Design review: a nanobody against a Bacteroides TonB-dependent receptor-like beta-barrel protein

Target sequence, possibly a single domain of the protein: MGPAGRNVIGLSARYIWTGGFRELPIDLEASIDAGREIRIWDYGFTEKLDNYFRIDGMVYFRRNRPRYTAEWKLEIINLTNNKNELRTSYENATQSVVVEYQNNLIPLVTYRIQF

Starting nanobody (VHH), 126 residues: QVQLVESGGGSVQAGGSLRLSCAASGNTYSAGIMGWFRQAPGKEREGVAALFVFLGGTYYADSVKGRFTVSLDNAKNTVYLQMNSLKPEDTALYYCAAGTEIRLLGGGFTLIGAYWGQGTQVTVSA

A model of the two together, with the target as the first chain:
């Protein structure tokens, strides 16, 4: 813990904003009749999901010593826990169109030691 | 390079205990993390227990917390996994691993760029 044991703390953030993904519309009646997902190909990718928004944060703690450097890093993906739409799909159990979301908040911890 | 040799696997009835050993040889000075992983048929390899050699301390997967204990005998360069209260779900090929970087996620972990042993089979019957 003396001067030879320098410790460093670092911080960063990343912001991602983009327009919503586009996809082929689901033909609900056909999907119900088939018991599986059927999409309409005739008109192209006309359905638009909500805009995508994500903030990721990171903090690291680095411990420098004469014989090694150790680092802990905490990352939080989707720090604001925004519900980002990935795609629509047909759910046969409910005979409906549902929206699939990207994973919400994801904490990642990394430890690294370097000699 | 680090070479790892596991032993101690075998068959046991549910509720029983086994102790796995992992003898490490070669340049073990360069490994700061020792760990145990397992792979059941048809499943991905998963982290079981990790030991932080220089910092001290241990980390366990949620599925084995309280039942398994990882330890290190520095004099013998051997890592142990004491497995108590074994369940049929613990049946797997158990691997010893050594590395310098660990990622913790969702109650489990992975080792980055690790050296691996050949594995030892553990079978737990009902």
């Amino acid at each position: 813990m003396g001067p030879a044991g320098r410790n460093v703390i670092g911080l960063s953030a990343r912001y991602i904003w983009t327009g919503g993904f586009r996809e082929l519309p689901i033909d609900l009646e056909a999907s119900i009749d088939a018991g599986r997902e059927i999409r309409i190909w005739d008109y192209g990718f006309t359905e638009k999901l909500d805009n995508y928004f994500r903030i990721d944060g990171m903090v690291y703690f680095r411990r420098n010593r004469p014989r090694y450097t150790a680092e802990w890093k905490l990352e939080i993906i989707n720090l604001t826990n925004n519900k980002n739409e990935l795609r629509t799909s047909y759910e046969n159990a409910t005979q409906s169109v549902v929206v699939e979301y990207q994973n919400n908040l994801i904490p990642l911890v990394t430890y690294r030691i370097q000699f | 390079q680090v070479q790892l040799v596991e032993s101690g696997g075998g068959s046991v009835q549910a509720g029983g205990s086994l102790r796995l050993s992992c003898a490490a040889s070669g340049n073990t000075y360069s490994a700061g993390i020792m760990g145990w992983f397992r792979q059941a048929p048809g499943k991905e390899r998963e982290g079981v227990a990790a030991l932080f050699v220089f910092l001290g301390g241990t980390y366990y997967a949620d599925s084995v917390k309280g039942r398994f204990t990882v330890s290190l005998d520095n004099a013998k360069n051997t890592v142990y996994l004491q497995m108590n209260s074994l369940k049929p779900e613990d049946t797997a090929l158990y691997y010893c691993a050594a590395g310098t970087e660990i990622r913790l996620l969702g109650g489990g972990f992975t080792l980055i760029g690790a050296y691996w042993g050949q594995g030892t089979q553990v079978t737990v019957s009902a």

Residues are numbered sequentially along each chain, not by an antibody scheme. Every structure here is computed, and every verdict on binding is a prediction from the modelled interface rather than a measurement.

The site centres on a strand near the end of the target sequence. The binder's CDR3 runs along it, with backbone hydrogen bonds from T100 to target I113, from I102 to target Y111 and from L104 to target V109. Between and beyond these, binder E101 rests against target T110 and R112, and binder L105 against target L108. In CDR2, F52 and L55 cover target W72 and Y111, while F54 meets target I113 and the loop residue F115. I33 of CDR1 also contacts target Y111.

Each variant is built on the incumbent, the best design up to that point, and compared with it. All mutations are in the binder.

1. In simulations of the complex, the G32V variant is predicted to bind less favorably than the incumbent. G32, in CDR1, only grazes target I113 and F115, and with valine there the model cannot place the binder with confidence. Glycine needs little room and allows backbone angles that a branched residue resists, so either crowding or a change in loop shape could be responsible. The starting design remains the incumbent.

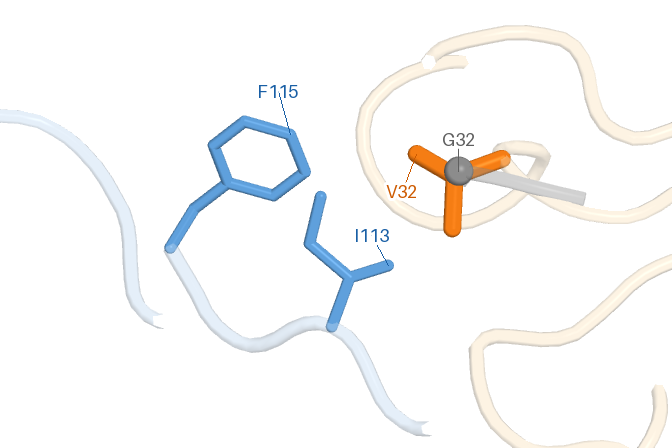
G32V beside target I113 and F115, with the old side chain in gray, the new one in orange and the target's residues in blue. Each close-up shows one of several predicted models, with close polar atoms joined by dashes; the text counts only contacts that most of the models share.

2. In the S30D, E101S variant, the binder's predicted hold on the target is weaker, and no reliable pose emerges. S30 in CDR1 only brushes target F115, but E101 in CDR3 lies against target T110 and R112. Serine there gives up both reach and a negative charge near the arginine, a plausible cost that cannot be separated from the effect of S30D. Neither mutation is kept.

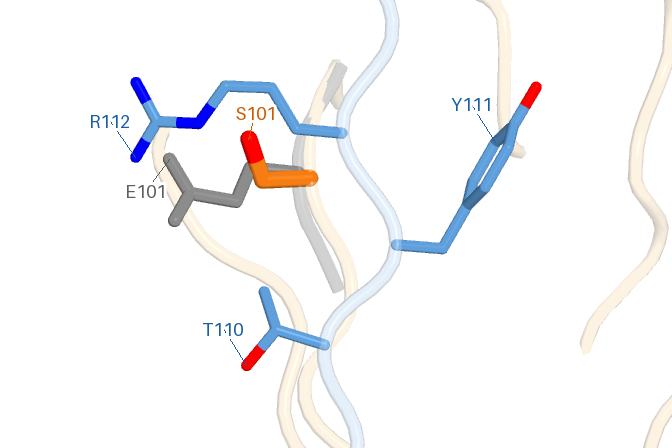
E101S with target T110, Y111 and R112.

3. Variant F54V brings a large predicted gain in affinity. The phenylalanine in CDR2 contacts target I113 and F115; valine retains both and adds target Y68, although binder L55 loses touch with target W72. The likely explanation is fit: a compact hydrophobic side chain may let CDR2 settle among these residues in a way the ring does not. F54V becomes the incumbent.

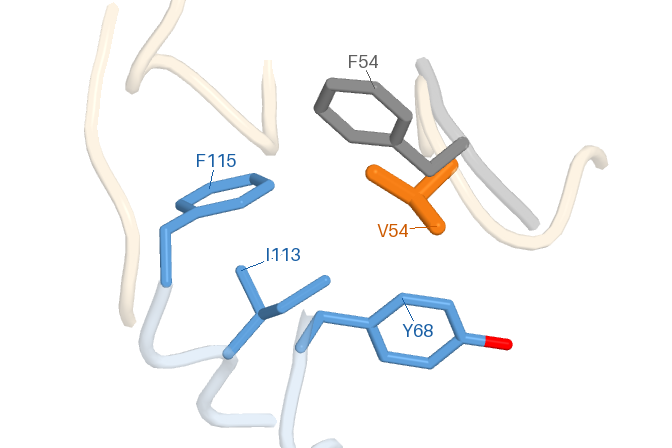
F54V among target Y68, I113 and F115.

4. Y29D with T100N presumably makes the binder superior to the incumbent. Position 29 in CDR1 is marginal to the interface, skimming target F115 as either tyrosine or aspartate. N100 preserves the backbone hydrogen bond and side-chain contact with target I113, and also reaches target F115. That extra contact may help, but the pairing leaves the credit unassigned. Both mutations join F54V in the incumbent.

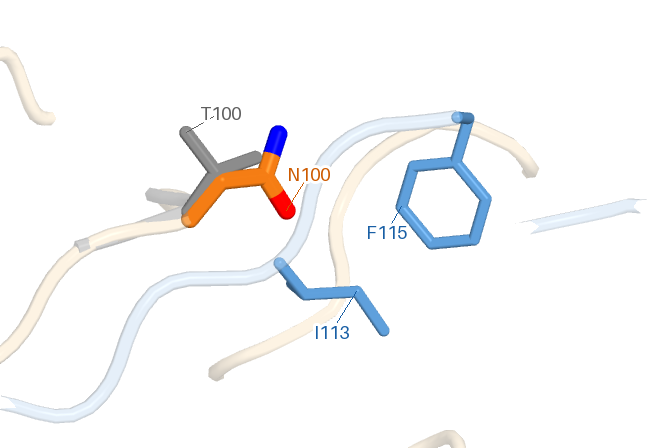
T100N next to target I113 and F115.

5. The expected effect of F52I with I102P on affinity is strongly detrimental. The model no longer finds a trustworthy pose. In the incumbent, F52 lies on target W72 and Y111, and I102 both packs against target Y111 and hydrogen-bonds to its backbone. Proline has no amide hydrogen and fits poorly in a paired strand, which makes it a natural suspect, though isoleucine at 52 may also cover the aromatics badly. The pair is dropped.

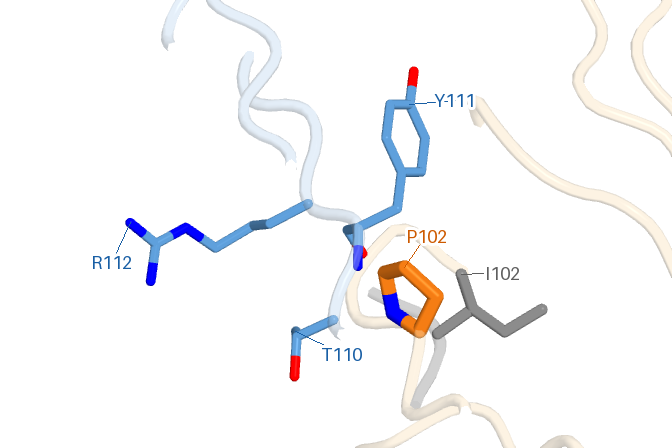
I102P, with the variant laid onto the earlier design's pose, near target T110, Y111 and R112.

6. The combination D29Y, I33F, L55F and N100S is flagged for a possible large loss of affinity. No dependable pose is obtained. Binder I33 and L55 both contact target Y111, and L55 by now also touches target Y68, so two new rings could overfill this area. Serine shortens the residue facing target I113 and F115, while D29Y restores the starting tyrosine. The loss cannot be traced to any one of the four, and none is retained.

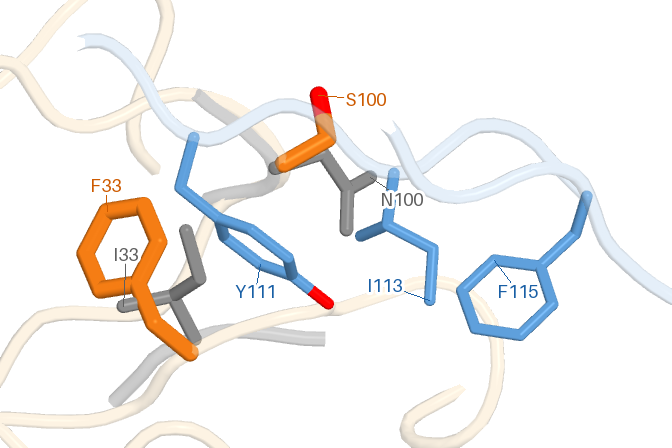
N100S and I33F with target Y111, I113 and F115.

7. In the modelled complex, the I102T variant is predicted to bind less favorably than the incumbent. Threonine keeps the backbone hydrogen bond to target Y111 and still touches that residue, but binder L104 loses its packing against target V109. A smaller, more polar side chain is probably a poorer partner for the tyrosine ring. Preserving the backbone bond is apparently not enough, and I102 stays.

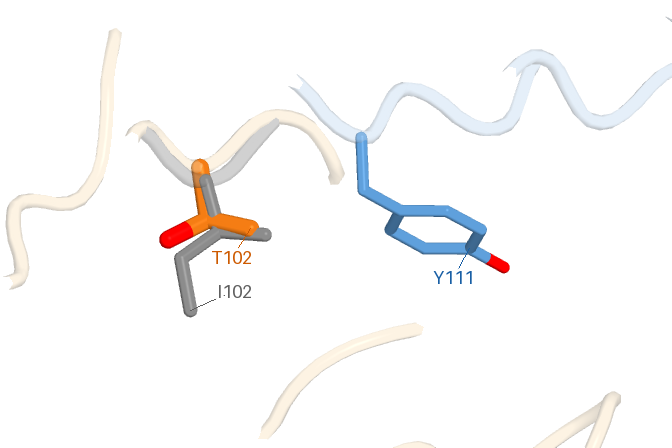
I102T against target Y111.

8. In the N100S, L104P variant, the modelled hold on the target is much weaker, and the binder's placement becomes uncertain. The mutations fall at the two ends of the paired CDR3 segment, where N100 bonds to the backbone of target I113 and L104 to that of target V109. Proline could disrupt the pairing, as suspected at 102. However, N100S also appears in variant 6 and is never tested alone, so it may share the blame. Both are discarded.

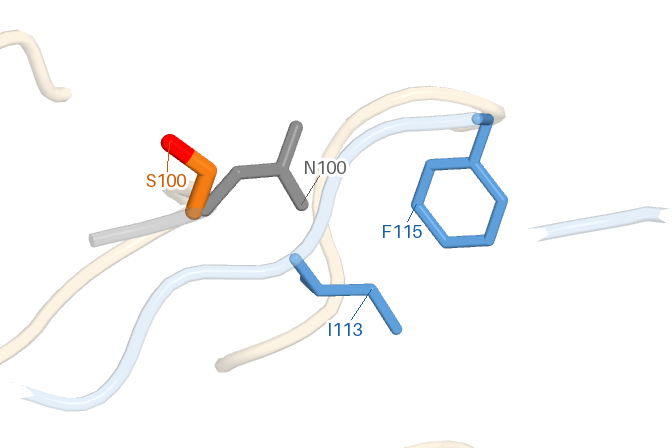
N100S, with the variant laid onto the earlier design's pose, beside target I113 and F115.

9. Variant N100T, L104F comes out at roughly equal predicted affinity. The restored threonine keeps its backbone bond and packing with target I113 but does not reach target F115. F104 makes the same kinds of contact with target V109 as leucine, while binder L55 slips off target Y68. Position 104 can therefore seemingly accommodate a ring, although small opposing effects could be cancelling. The incumbent is unchanged.

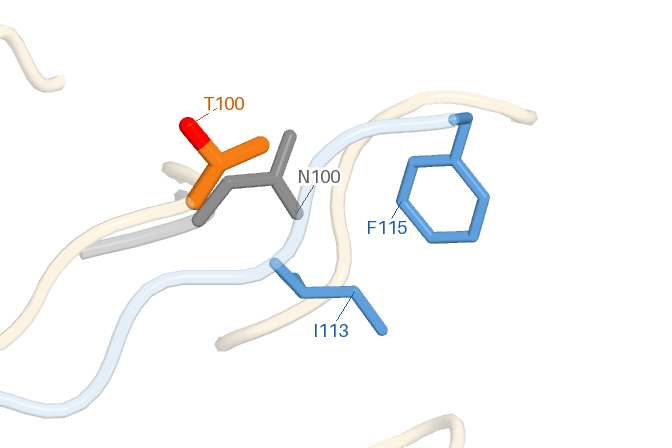
N100T beside target I113 and F115.

10. N100F with E101V presumably leaves the binder inferior to the incumbent, and the modelled pose changes. F100 leaves target I113 and F115 to lie against target I106 and P107, and its backbone now bonds to target V109. V101 contacts target V109, whereas the glutamate met target T110 and R112. CDR3 has in effect moved along the strand. Exchanging two polar residues for hydrophobic ones may remove features that favor the original alignment. Neither is carried forward.

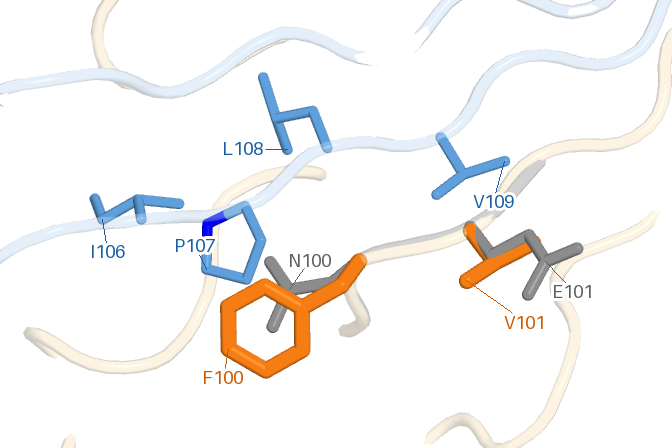
N100F and E101V, with the old binder laid onto the new pose, near target I106, P107, L108 and V109.

11. The predicted effect of R103M on affinity is detrimental. This CDR3 arginine makes only glancing contact with target V109 and T110, whereas methionine settles against target L108. A new hydrophobic contact would ordinarily look useful, so the contacts do not explain the loss. Arginine stays.

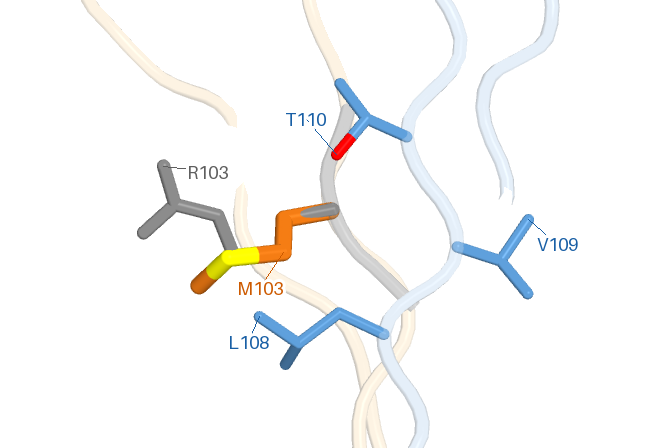
R103M with target L108, V109 and T110.

12. V54F with I102V is flagged for a possible loss of affinity. The returning phenylalanine contacts target I113 and F115 but not target Y68, and binder L55 loses that tyrosine too. V102 retains both the backbone bond and the packing with target Y111. The result agrees with the preference for valine at 54 seen in variant 3, though the shorter side chain at 102 may contribute. The incumbent keeps V54 and I102.

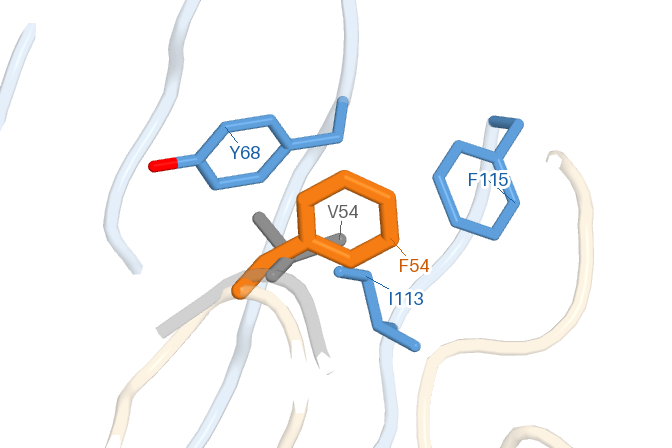
V54F among target Y68, I113 and F115.

13. In simulations, the R103Q variant is predicted to bind about as favorably as the incumbent. Like methionine, glutamine exchanges the arginine's light touch on target V109 and T110 for contact with target L108. The positive charge thus seems dispensable, and reaching the leucine is no advantage in itself. Since glutamine is tolerated and methionine fares worse, the position may prefer a polar tip. The mutation is not adopted at this step.

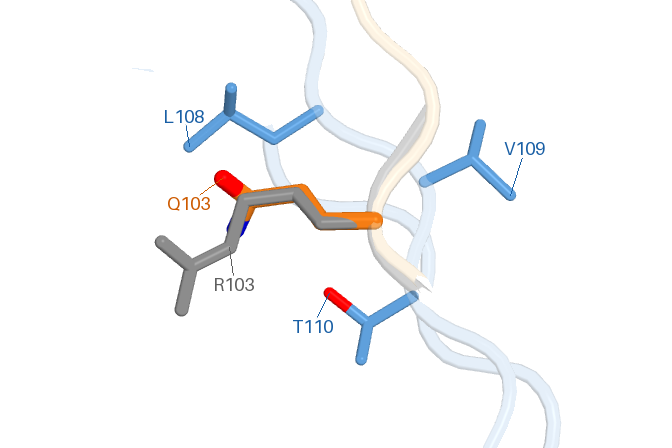
R103Q with target L108, V109 and T110.

14. In the G32H, L104V variant, the binder's computed hold is far weaker, with no convincing pose. Histidine adds bulk where G32 sits at the edge of target I113 and F115, echoing the trouble with G32V. Valine shortens the side chain that lies on target V109, where leucine and phenylalanine both appear to fit. Either change could matter, and both are set aside.

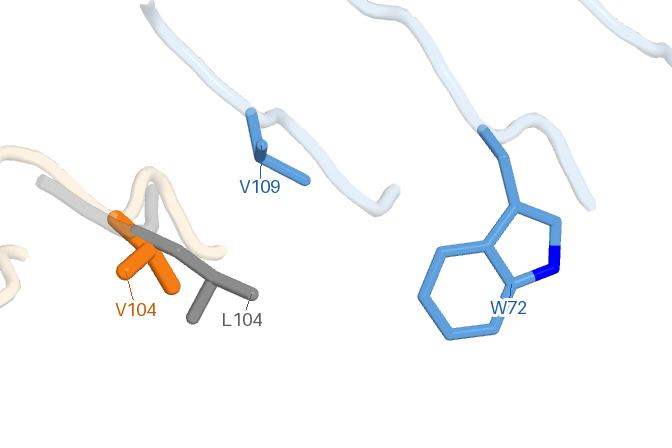
L104V near target W72 and V109.

15. Variant F52L, L55E, R103Q, L104F yields a predicted gain in affinity. E55 still lies against target Y68 and Y111, as leucine does, but also hydrogen-bonds to both and forms a salt bridge with target R63. A carboxylate is well suited to an arginine and two tyrosine hydroxyls. L52 maintains contact with target W72 and Y111, and Q103 meets target L108. F104 keeps its backbone bond and packing with target V109 and now reaches target W72, as does the unmutated binder Y59, perhaps because the smaller L52 leaves room. R103Q is about neutral alone, and L104F is part of a neutral pair, so the new polar contacts are an appealing explanation, but no variant isolates L55E. All four mutations enter the incumbent.

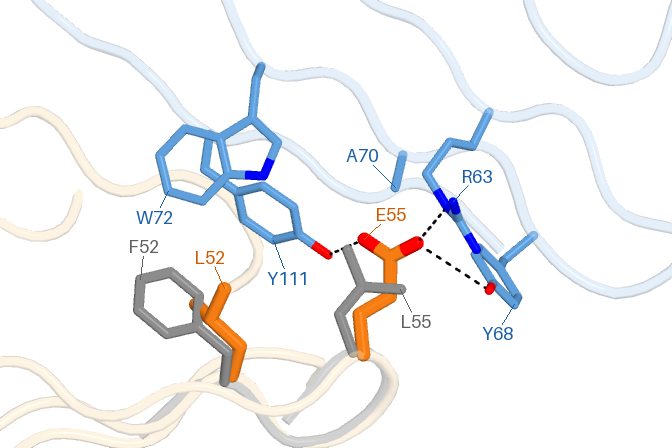
L55E and F52L with target R63, Y68, A70, W72 and Y111.

16. Together, A31W, L52V, E101D and Q103W presumably make the binder far inferior to the incumbent. The model cannot settle on a pose. Large tryptophans replace A31, which just touches target F115, and Q103, which rests on target L108. Meanwhile valine shortens the side chain facing target W72 and Y111, and aspartate shortens the one facing target T110 and R112. Crowding and lost reach are both plausible, and none of the four is kept.

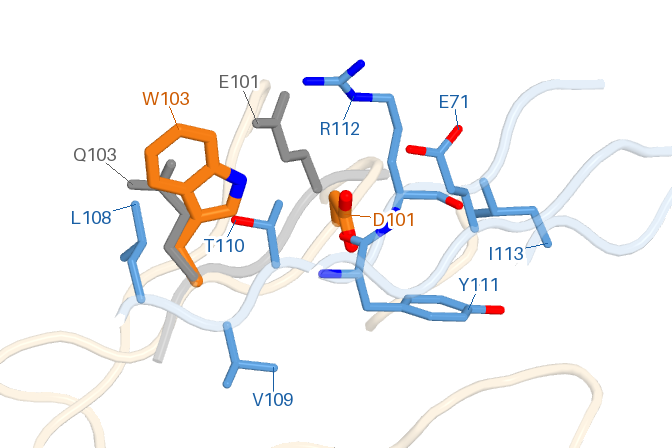
E101D and Q103W, with the variant laid onto the earlier design's pose, along target L108 to I113 and near target E71.

The best design overall is variant 15, which carries Y29D, F52L, F54V, L55E, T100N, R103Q and L104F. It is predicted to bind far better than the starting nanobody, although confidence in its modelled interface is only moderate.

Final sequence: QVQLVESGGGSVQAGGSLRLSCAASGNTDSAGIMGWFRQAPGKEREGVAALLVVEGGTYYADSVKGRFTVSLDNAKNTVYLQMNSLKPEDTALYYCAAGNEIQFLGGGFTLIGAYWGQGTQVTVSA

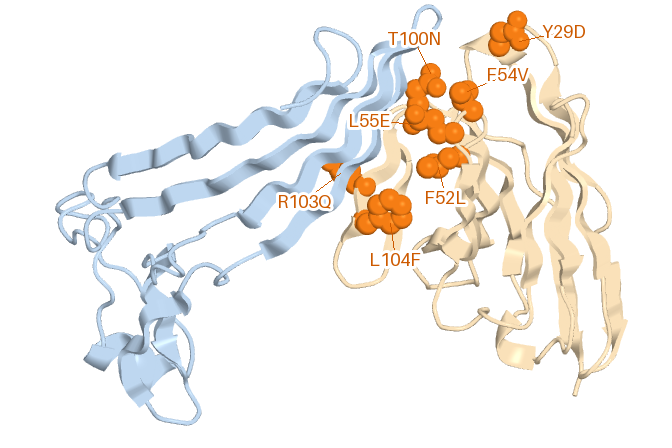
The whole final complex, with the target in pale blue, the binder in pale orange and the side chains that differ from the start as orange spheres.

For this target, the predictions favor a CDR3 that pairs with the strand through backbone hydrogen bonds from binder positions 100, 102 and 104 to target I113, Y111 and V109. Asparagine or threonine suits 100, isoleucine suits 102, and leucine or phenylalanine suits 104. Binder E101 is worth retaining opposite target T110 and R112, since every variant that replaces it fares worse, though always alongside other mutations. Position 103 accepts glutamine or arginine. Binder I33 and L105 supply hydrophobic contact with target Y111 and L108, respectively.

In CDR2, the clearest predicted preference is for compact valine over phenylalanine at 54, facing target Y68, I113 and F115. The best model also has leucine at 52 against target W72 and Y111, with binder Y59 and F104 sharing the tryptophan. Its glutamate at 55 answers target R63 and the two tyrosines.

The predictions argue against replacing binder G32 with a larger residue, and against threonine at 102 or methionine at 103. On the less direct evidence of combined mutations, they also disfavor proline in the paired CDR3 segment, serine at 100, a hydrophobic pair at 100 and 101, beta-branched residues at 52, and added aromatic bulk at 31, 33, 55 or 103.